# Nanobody variants against a Roadblock/LC7 domain protein

Target, a putative Roadblock/LC7 domain-containing protein from Plasmodiidae: MAGSSSEISESLNGWMNNNSSIVSYVLINADGIPLKYNEDVTYEHAVKQASLFSDLLTKTKKCVKELLPQENEFISNLRIRTKKETEYILCNHGDYSLITHQNCKDMQHKKKKIKT

Starting nanobody: EVQLVESGGGVVQPGGSLRLSCAASGFTLGNEFMYWYRQAAGIERELIASIFLAVLIYYVDSVKGRFTISRDNSENTMYLQMNSLRAEDTGLYYCAKNNDISGFPAPSAEDIDYWGQGTLVTVSS

In silico complex, binder last:
């Protein structure tokens, strides 16, 4: 066992303290197994998120590979924004993935994209 | 207050190695999303490597297999070990810190919260 298990939890919680928009996190390994999640997330909800997002990531990688067959490596940063001004962000790199659920409080900005 | 100080840059021949350091103060480096960027002349800053919790580690393709990002929490320092250096690796190397996960592993430079001053790496014969 890496002696860093509680250290990882403390670091994730410290990161959340610096970013108040974060509602929850789930850290999963390459097999889709939840390793860490904040205390407000039950084990059942962590497993459900891990399973659903691992499946979504697999399908997304397949779709991107079929659409862009010359891509040798898929870098996955999936963002799903809901109508309730929240979002899930899945960051998958190396042997681990981090799933976050966060608030998107700045959704009232309707700035035009500046051409050129 | 947050400070990032890079060191270890220098002049090296192609095929050589350098180890860059980023000494952090004002925060616990191991709890944060940390990055290395580089900037060649006439080119915008580009992400080259990122690290969070020593388990979420990313490299761009151009440095993968040649560069290794790491950290030492007892010294509150991040490292970039650069091997098999090439002329295209020449540039100013920046340590960076971000509080926002939404851009991880490769946020745009505009989304970075804190930068160091940079350390120059020159690869030439």
């Amino acid at each position: 066992m890496a002696g860093s298990s509680s250290e990882i939890s403390e670091s994730l919680n410290g990161w959340m303290n610096n970013n108040s928009s974060i509602v929850s996190y789930v850290l999963i390994n390459a097999d889709g197994i939840p390793l860490k999640y904040n205390e407000d997330v039950t084990y059942e909800h962590a497993v459900k998120q891990a399973s659903l997002f691992s499946d979504l990531l697999t399908k997304t990688k397949k779709c991107v590979k079929e659409l862009l067959p010359q891509e040798n490596e898929f870098i996955s940063n999936l963002r799903i924004r809901t109508k309730k001004e929240t979002e899930y962000i899945l960051c998958n790199h190396g042997d681990y993935s981090l799933i976050t659920h966060q608030n998107c409080k700045d959704m009232q900005h309707k700035k035009k994209k500046i051409k050129t | 207050e947050v400070q990032l100080v890079e060191s270890g840059g220098g002049v090296v021949q192609p095929g050589g190695s350098l180890r860059l350091s980023c000494a952090a103060s004002g925060f616990t480096l191991g709890n944060e999303f940390m990055y290395w960027y580089r900037q060649a002349a006439g080119i915008e800053r580009e992400l080259i490597a990122s690290i969070f919790l020593a388990v979420l580690i990313y490299y761009v393709d151009s440095v993968k297999g040649r560069f290794t990002i790491s950290r030492d929490n007892s010294e509150n320092t991040m490292y970039l070990q650069m091997n098999s250096l090439r002329a295209e690796d020449t540039g100013l190397y920046y340590c960076a810190k971000n509080n926002d996960i939404s851009g991880f592993p490769a946020p745009s430079a505009e989304d970075i919260d804190y930068w160091g001053q940079g350390t120059l790496v020159t690869v030439s014969s």

The target site combines a helical edge, including Ser11, Leu12 and Trp15, with strands carrying Cys91, His93, Tyr96 and Leu98. The nanobody's CDR1 loop meets the helix, while CDR2 and CDR3 span helix and strands. Numbering is sequential along each chain, without an antibody scheme.

All structures and outcomes here are model predictions, not experimental results. Each candidate is built on and compared with the reference, the best design so far, initially the starting nanobody. Mutations are always in the binder.

## CDR3 and the surface around target Trp15

Q: Does p.Asp100Asn give better affinity than the reference has?

A: No, predicted affinity is about equal. Binder Asp100 only grazes target Asn19, and its neutral counterpart only grazes target Trp15 and Gln102, so this charge seems to matter little.

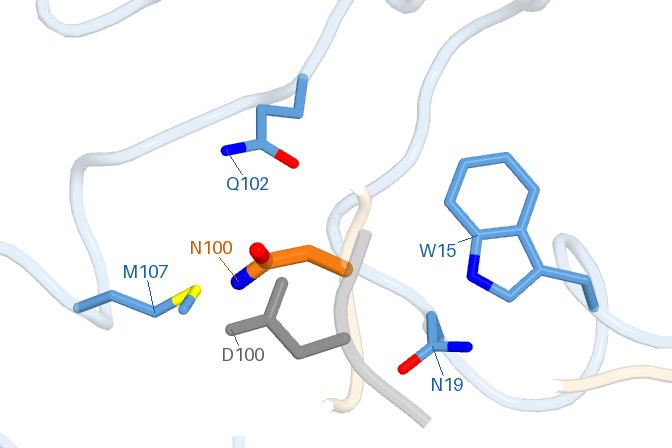
The p.Asp100Asn site, with the old side chain gray, the new one orange, and target Trp15, Asn19 and Gln102 blue. These views use one predicted model apiece and draw its polar contacts as dashes; some don't hold up in repeat predictions, and the text doesn't count them.

Q: What would you expect p.Ile101Met to do to binding strength?

A: Probably nothing, by the prediction. Both side chains pack against target Cys91, Leu98 and Thr100. Methionine trades target Trp15 for Ile89 and Leu90, plausibly an even hydrophobic exchange.

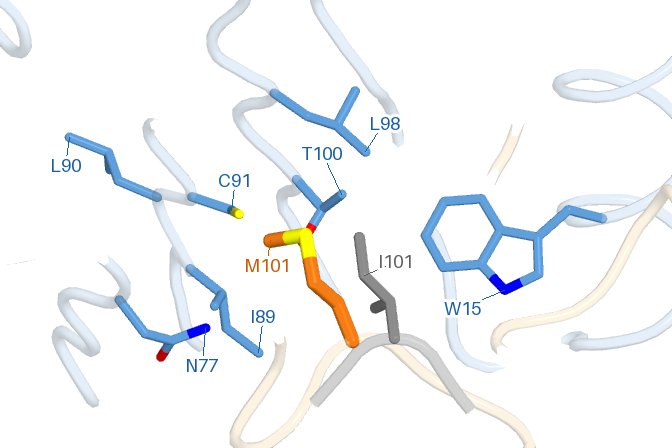
p.Ile101Met among target Trp15, Ile89, Cys91 and Leu98.

Q: Is binding impaired by p.Phe33Trp?

A: No, it is predicted to be preserved. The larger CDR1 ring keeps target Trp15 and also reaches Leu98, without apparent benefit.

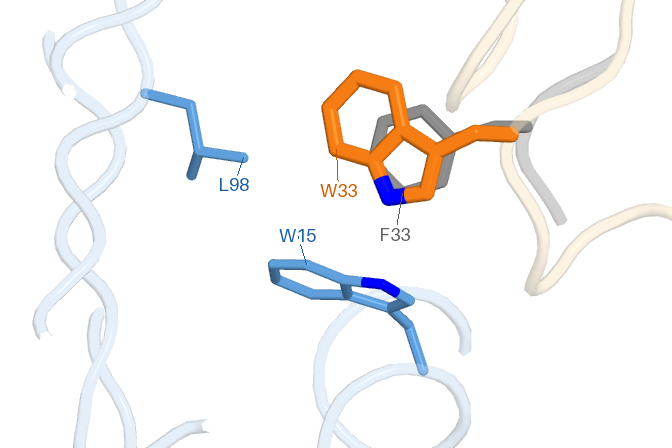
p.Phe33Trp beside target Trp15 and Leu98.

Q: Is the p.Asn31Ile + p.Leu56Tyr + p.Ile101Val candidate predicted to bind more strongly?

A: No, modelled binding is weaker. In the reference, binder Asn31 hydrogen-bonds to target Ser11, binder Leu56 rests on target Tyr96 and Leu98, and binder Ile101 bridges helix and strands. The candidate cannot be placed reliably, and no single mutation can be blamed.

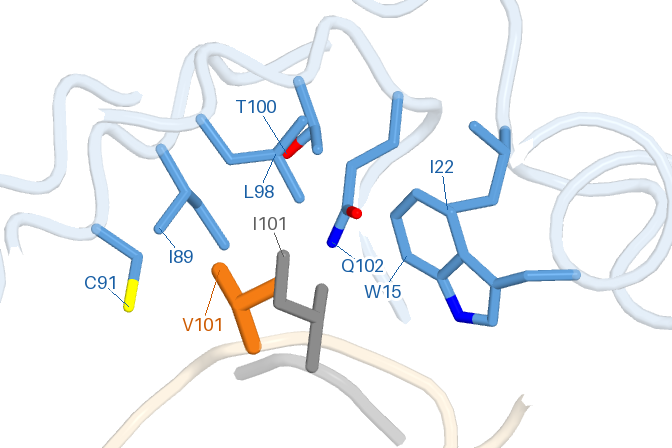
p.Ile101Val among target Trp15, Cys91, Leu98 and Thr100.

Q: Does p.Asn31Leu + p.Phe33Ile + p.Ile101Phe give better affinity?

A: No, predicted affinity is poorer. The binder gives up the amide that bonds to target Ser11 and reshapes side chains touching target Trp15. Their fit may suffer, but there is no dependable structure to show it.

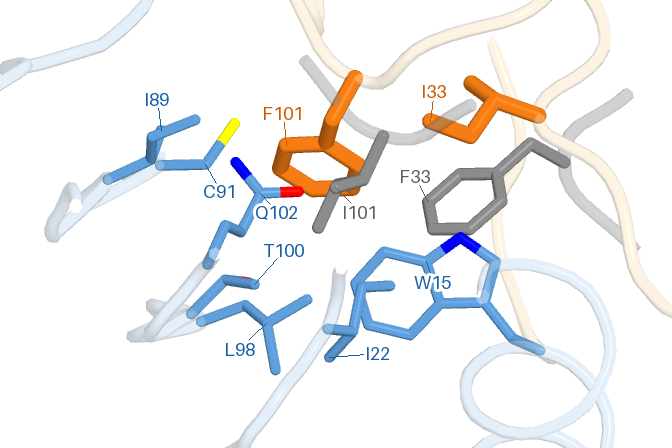
p.Ile101Phe + p.Phe33Ile near target Trp15, Ile89 and Leu98.

Q: What should p.Pro105Gly do to binding, if anything?

A: Probably nothing, as modelled. Proline brushes target Asn77, whereas flexible glycine makes a backbone hydrogen bond to target His93. The binder shifts, its Val55 moving from target Tyr96 to Ile8 and its Asn31 leaving target Ser11, so gains and losses may cancel.

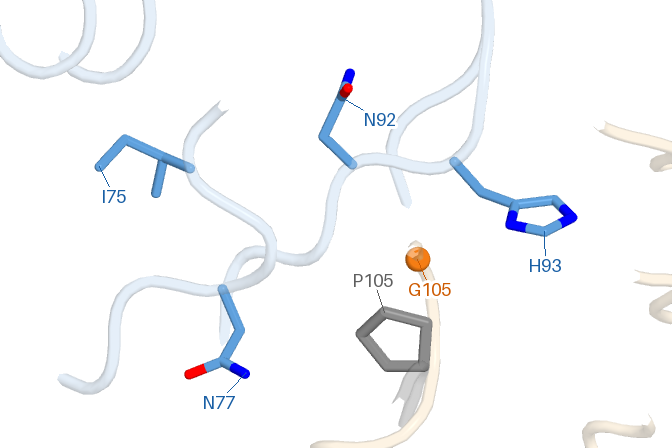
p.Pro105Gly near target Asn77 and His93.

## CDR1 and CDR2 across helix and strands

Q: Is binding impaired by p.Phe33Val + p.Leu56Lys + p.Gly103Gln?

A: Yes, it is predicted to be impaired. The mutations remove a ring from target Trp15, put charge where leucine meets target Tyr96 and Leu98, and add bulk near target Asn77. Any could be costly, and the candidate's placement is uncertain.

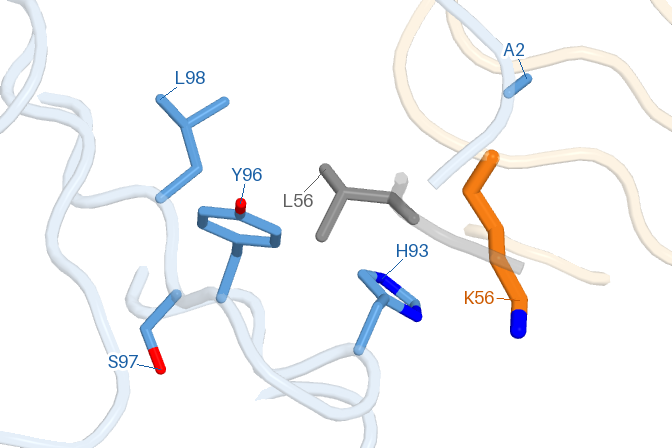
p.Leu56Lys near target His93, Tyr96 and Leu98.

Q: Is the p.Asn31His candidate predicted to bind more strongly?

A: Yes, modelled binding is stronger, and it becomes the reference. Histidine gives up asparagine's hydrogen bond to target Ser11 but lies against both Ser11 and Gly14, while binder framework residue Arg71 now bonds to that serine. A flat ring may suit the space glycine leaves on the helix.

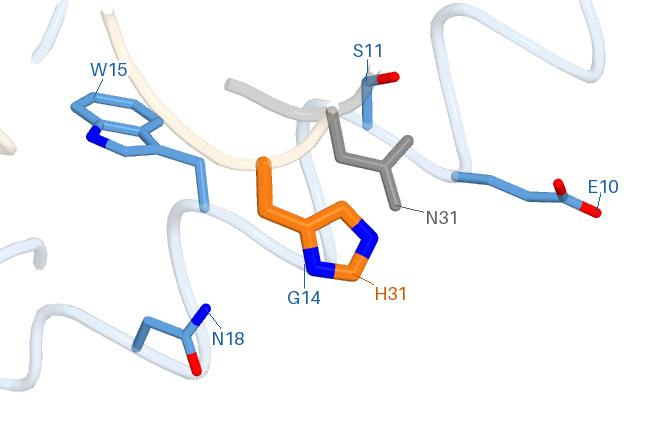
p.Asn31His beside target Glu10, Ser11 and Gly14.

Q: Does p.Val55Thr give better affinity?

A: No, predicted affinity is far poorer. Binder Val55 sits against target Tyr96. Threonine has a similar shape but replaces a methyl with a hydroxyl, which may be costly to bury. No reliable complex emerges to confirm this.

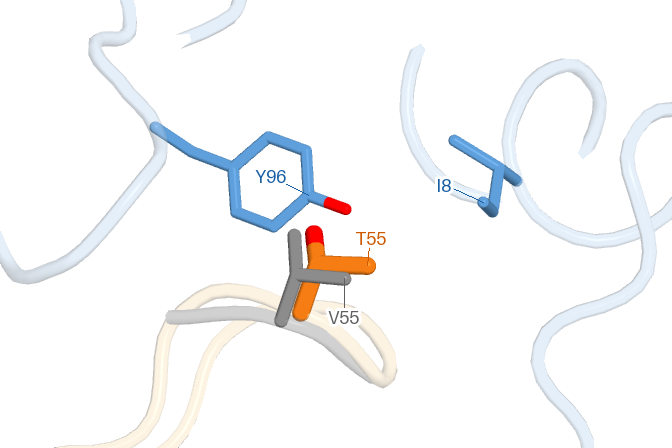
p.Val55Thr beside target Ile8 and Tyr96.

## The far end of CDR3

Q: What would you expect from p.Asp111Glu?

A: Probably weaker binding, by the prediction. Aspartate skims target Lys112, while the longer glutamate finds no lasting partner. Binder Asn99 loses a backbone hydrogen bond to target Asn19, but binder Arg71 gains a salt bridge to target Glu7. These contacts do not clearly explain the decline.

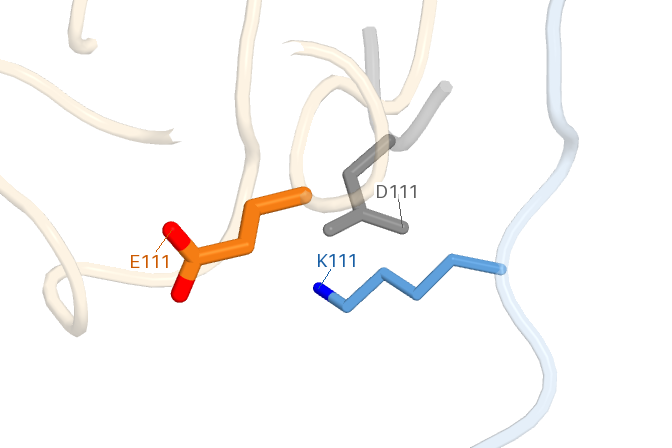
p.Asp111Glu near target Lys111.

## Facing target Trp15 and Tyr96

Q: Is binding impaired by p.Phe33Pro?

A: Yes, modelled binding is impaired. Proline hardly reaches target Trp15, which phenylalanine packs against, and binder Ile101 loses target Leu98. Proline's short reach and constrained backbone may both contribute.

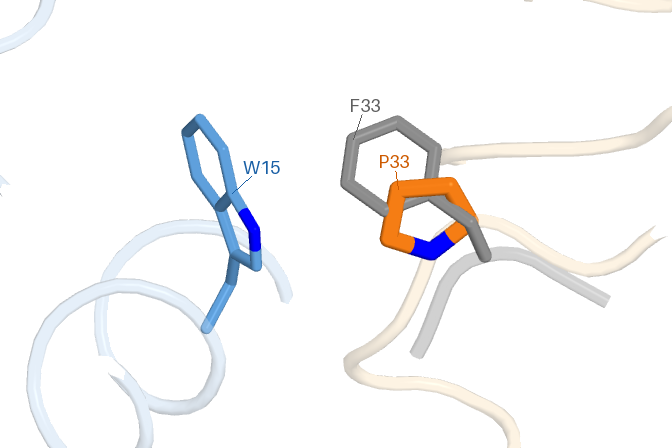
p.Phe33Pro beside target Trp15.

Q: Is the p.Val55Ala candidate predicted to bind more strongly?

A: No, it is predicted to bind more weakly. Alanine touches target Met1 instead of Tyr96, and binder Phe52 loses target Leu98. Hydrogen bonds to target Ser11 also disappear, and new ones elsewhere apparently do not compensate.

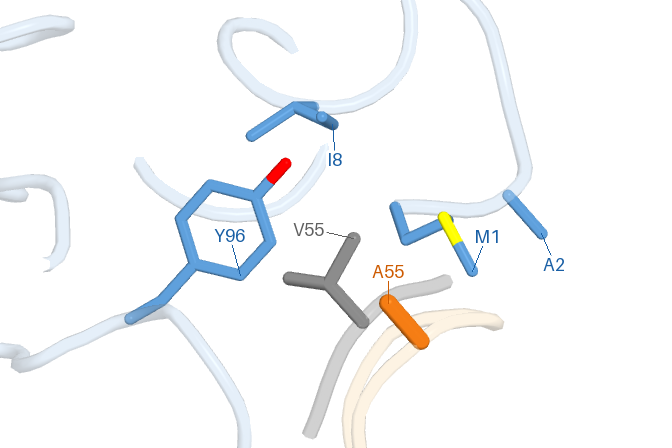
p.Val55Ala near target Met1, Ile8 and Tyr96.

Q: Does p.Phe33Met give better affinity?

A: Yes, predicted affinity is better, and the mutation joins p.Asn31His in the reference. Methionine meets target Trp15 as phenylalanine does, while binder His31 moves from target Ser11 to Glu10. A flexible chain may help CDR1 settle, though some packing is lost elsewhere and the cause is unclear.

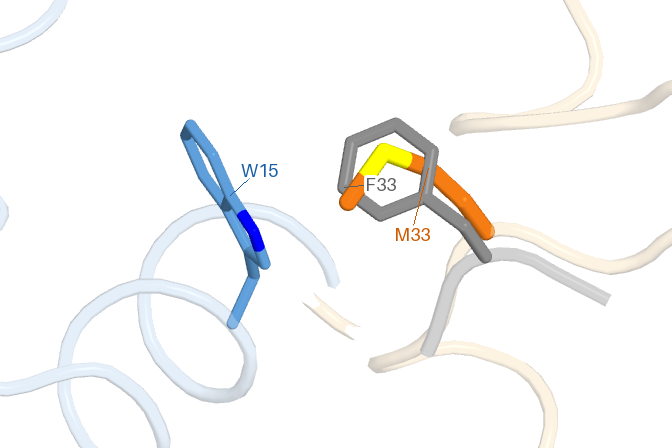
p.Phe33Met beside target Trp15.

## The helical edge and surrounding binder loops

Q: What should p.Glu32Asp do to binding strength?

A: Probably nothing, as modelled. In this reference glutamate only brushes target Asn18, so little seems lost when the shorter aspartate makes no stable contact.

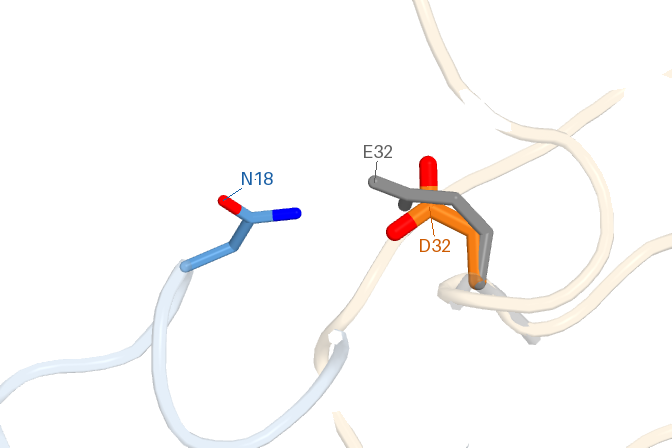
p.Glu32Asp near target Asn18.

Q: Is binding impaired by p.His31Arg + p.Asp100Gly + p.Phe104Trp?

A: Yes, severely, according to the prediction. Binder His31 hydrogen-bonds to target Glu10 and covers Gly14, binder Asp100 is peripheral, and binder Phe104 leans on target His93. Losing the CDR1 ring, loosening CDR3 or crowding the strands could each hurt, but no trustworthy structure distinguishes them.

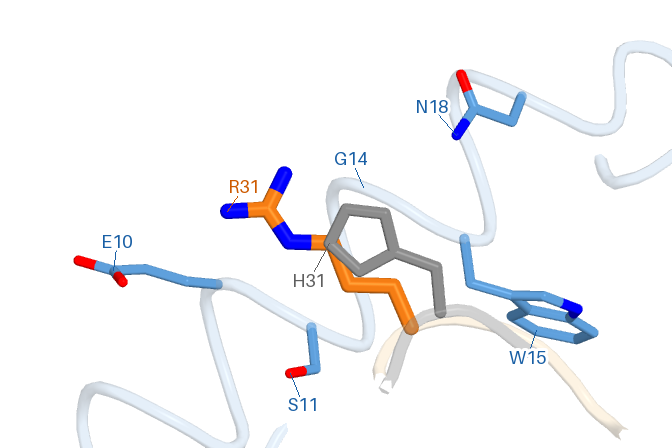
p.His31Arg beside target Glu10, Ser11 and Gly14.

Q: With binder Met33 present, is the p.Val55Ala candidate predicted to bind more strongly?

A: No, modelled binding is again weaker. Alanine keeps target Tyr96 this time, but binder Leu56 loses target Leu98 and binder His31 loses target Glu10. Valine's bulk may help seat the surrounding interface.

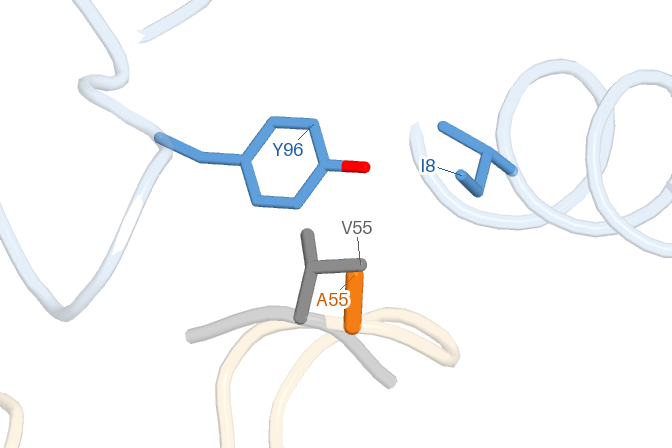
p.Val55Ala beside target Ile8 and Tyr96.

Q: Does p.His31Tyr + p.Glu32Asp + p.Asn98Gly give better affinity?

A: Yes, predicted affinity is better, and all three mutations enter the reference. Tyrosine loses histidine's hydrogen bond but spreads over target Glu10, Ser11 and Gly14. Binder Leu53 gains target Leu98, while binder Met33 and Asn99 release target Trp15. Binder Asp32 has no lasting contact, nor does position 98 before or after. The broader ring may help, but glycine could reshape CDR3, so credit belongs to the combination.

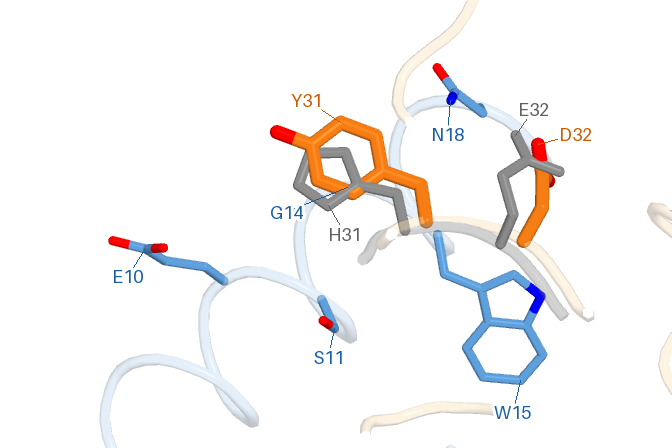
p.His31Tyr + p.Glu32Asp near target Glu10, Ser11, Gly14 and Asn18.

## The whole interface

The best design overall carries p.Asn31Tyr + p.Glu32Asp + p.Phe33Met + p.Asn98Gly. It is predicted to bind far better than the start, with moderate confidence in its modelled interface.

Final nanobody: EVQLVESGGGVVQPGGSLRLSCAASGFTLGYDMMYWYRQAAGIERELIASIFLAVLIYYVDSVKGRFTISRDNSENTMYLQMNSLRAEDTGLYYCAKGNDISGFPAPSAEDIDYWGQGTLVTVSS

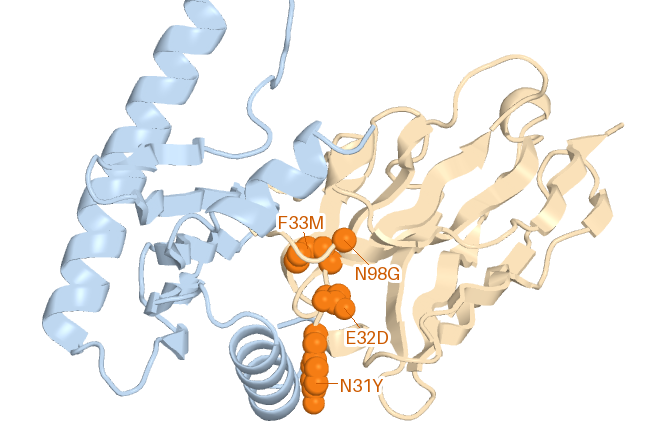
The final complex, with the target pale blue, the binder pale orange and side chains that differ from the start as orange spheres.

The predictions favor a hydrophobic core. Binder Phe52, Leu53, Val55 and Leu56 cover target Ile8, Leu12, Trp15, Tyr96 and Leu98, and binder position 101 accepts isoleucine or methionine against the strands. Polar contacts flank this core: binder Arg71 engages target Glu7 and Ser11, and the backbones of binder Ser102 and Phe104 hold target Asn77.

In CDR1, they favor a ring at position 31, lying over target Gly14. At binder position 33, methionine ranks above the aromatics, although its contact with target Trp15 does not persist in the final design. Binder positions 32 and 100 tolerate the conservative swaps tried.

They disfavor shrinking binder Val55 or making it polar, placing proline at position 33, and lengthening binder Asp111 to glutamate. Candidates that replace several packing side chains at once also fare worse.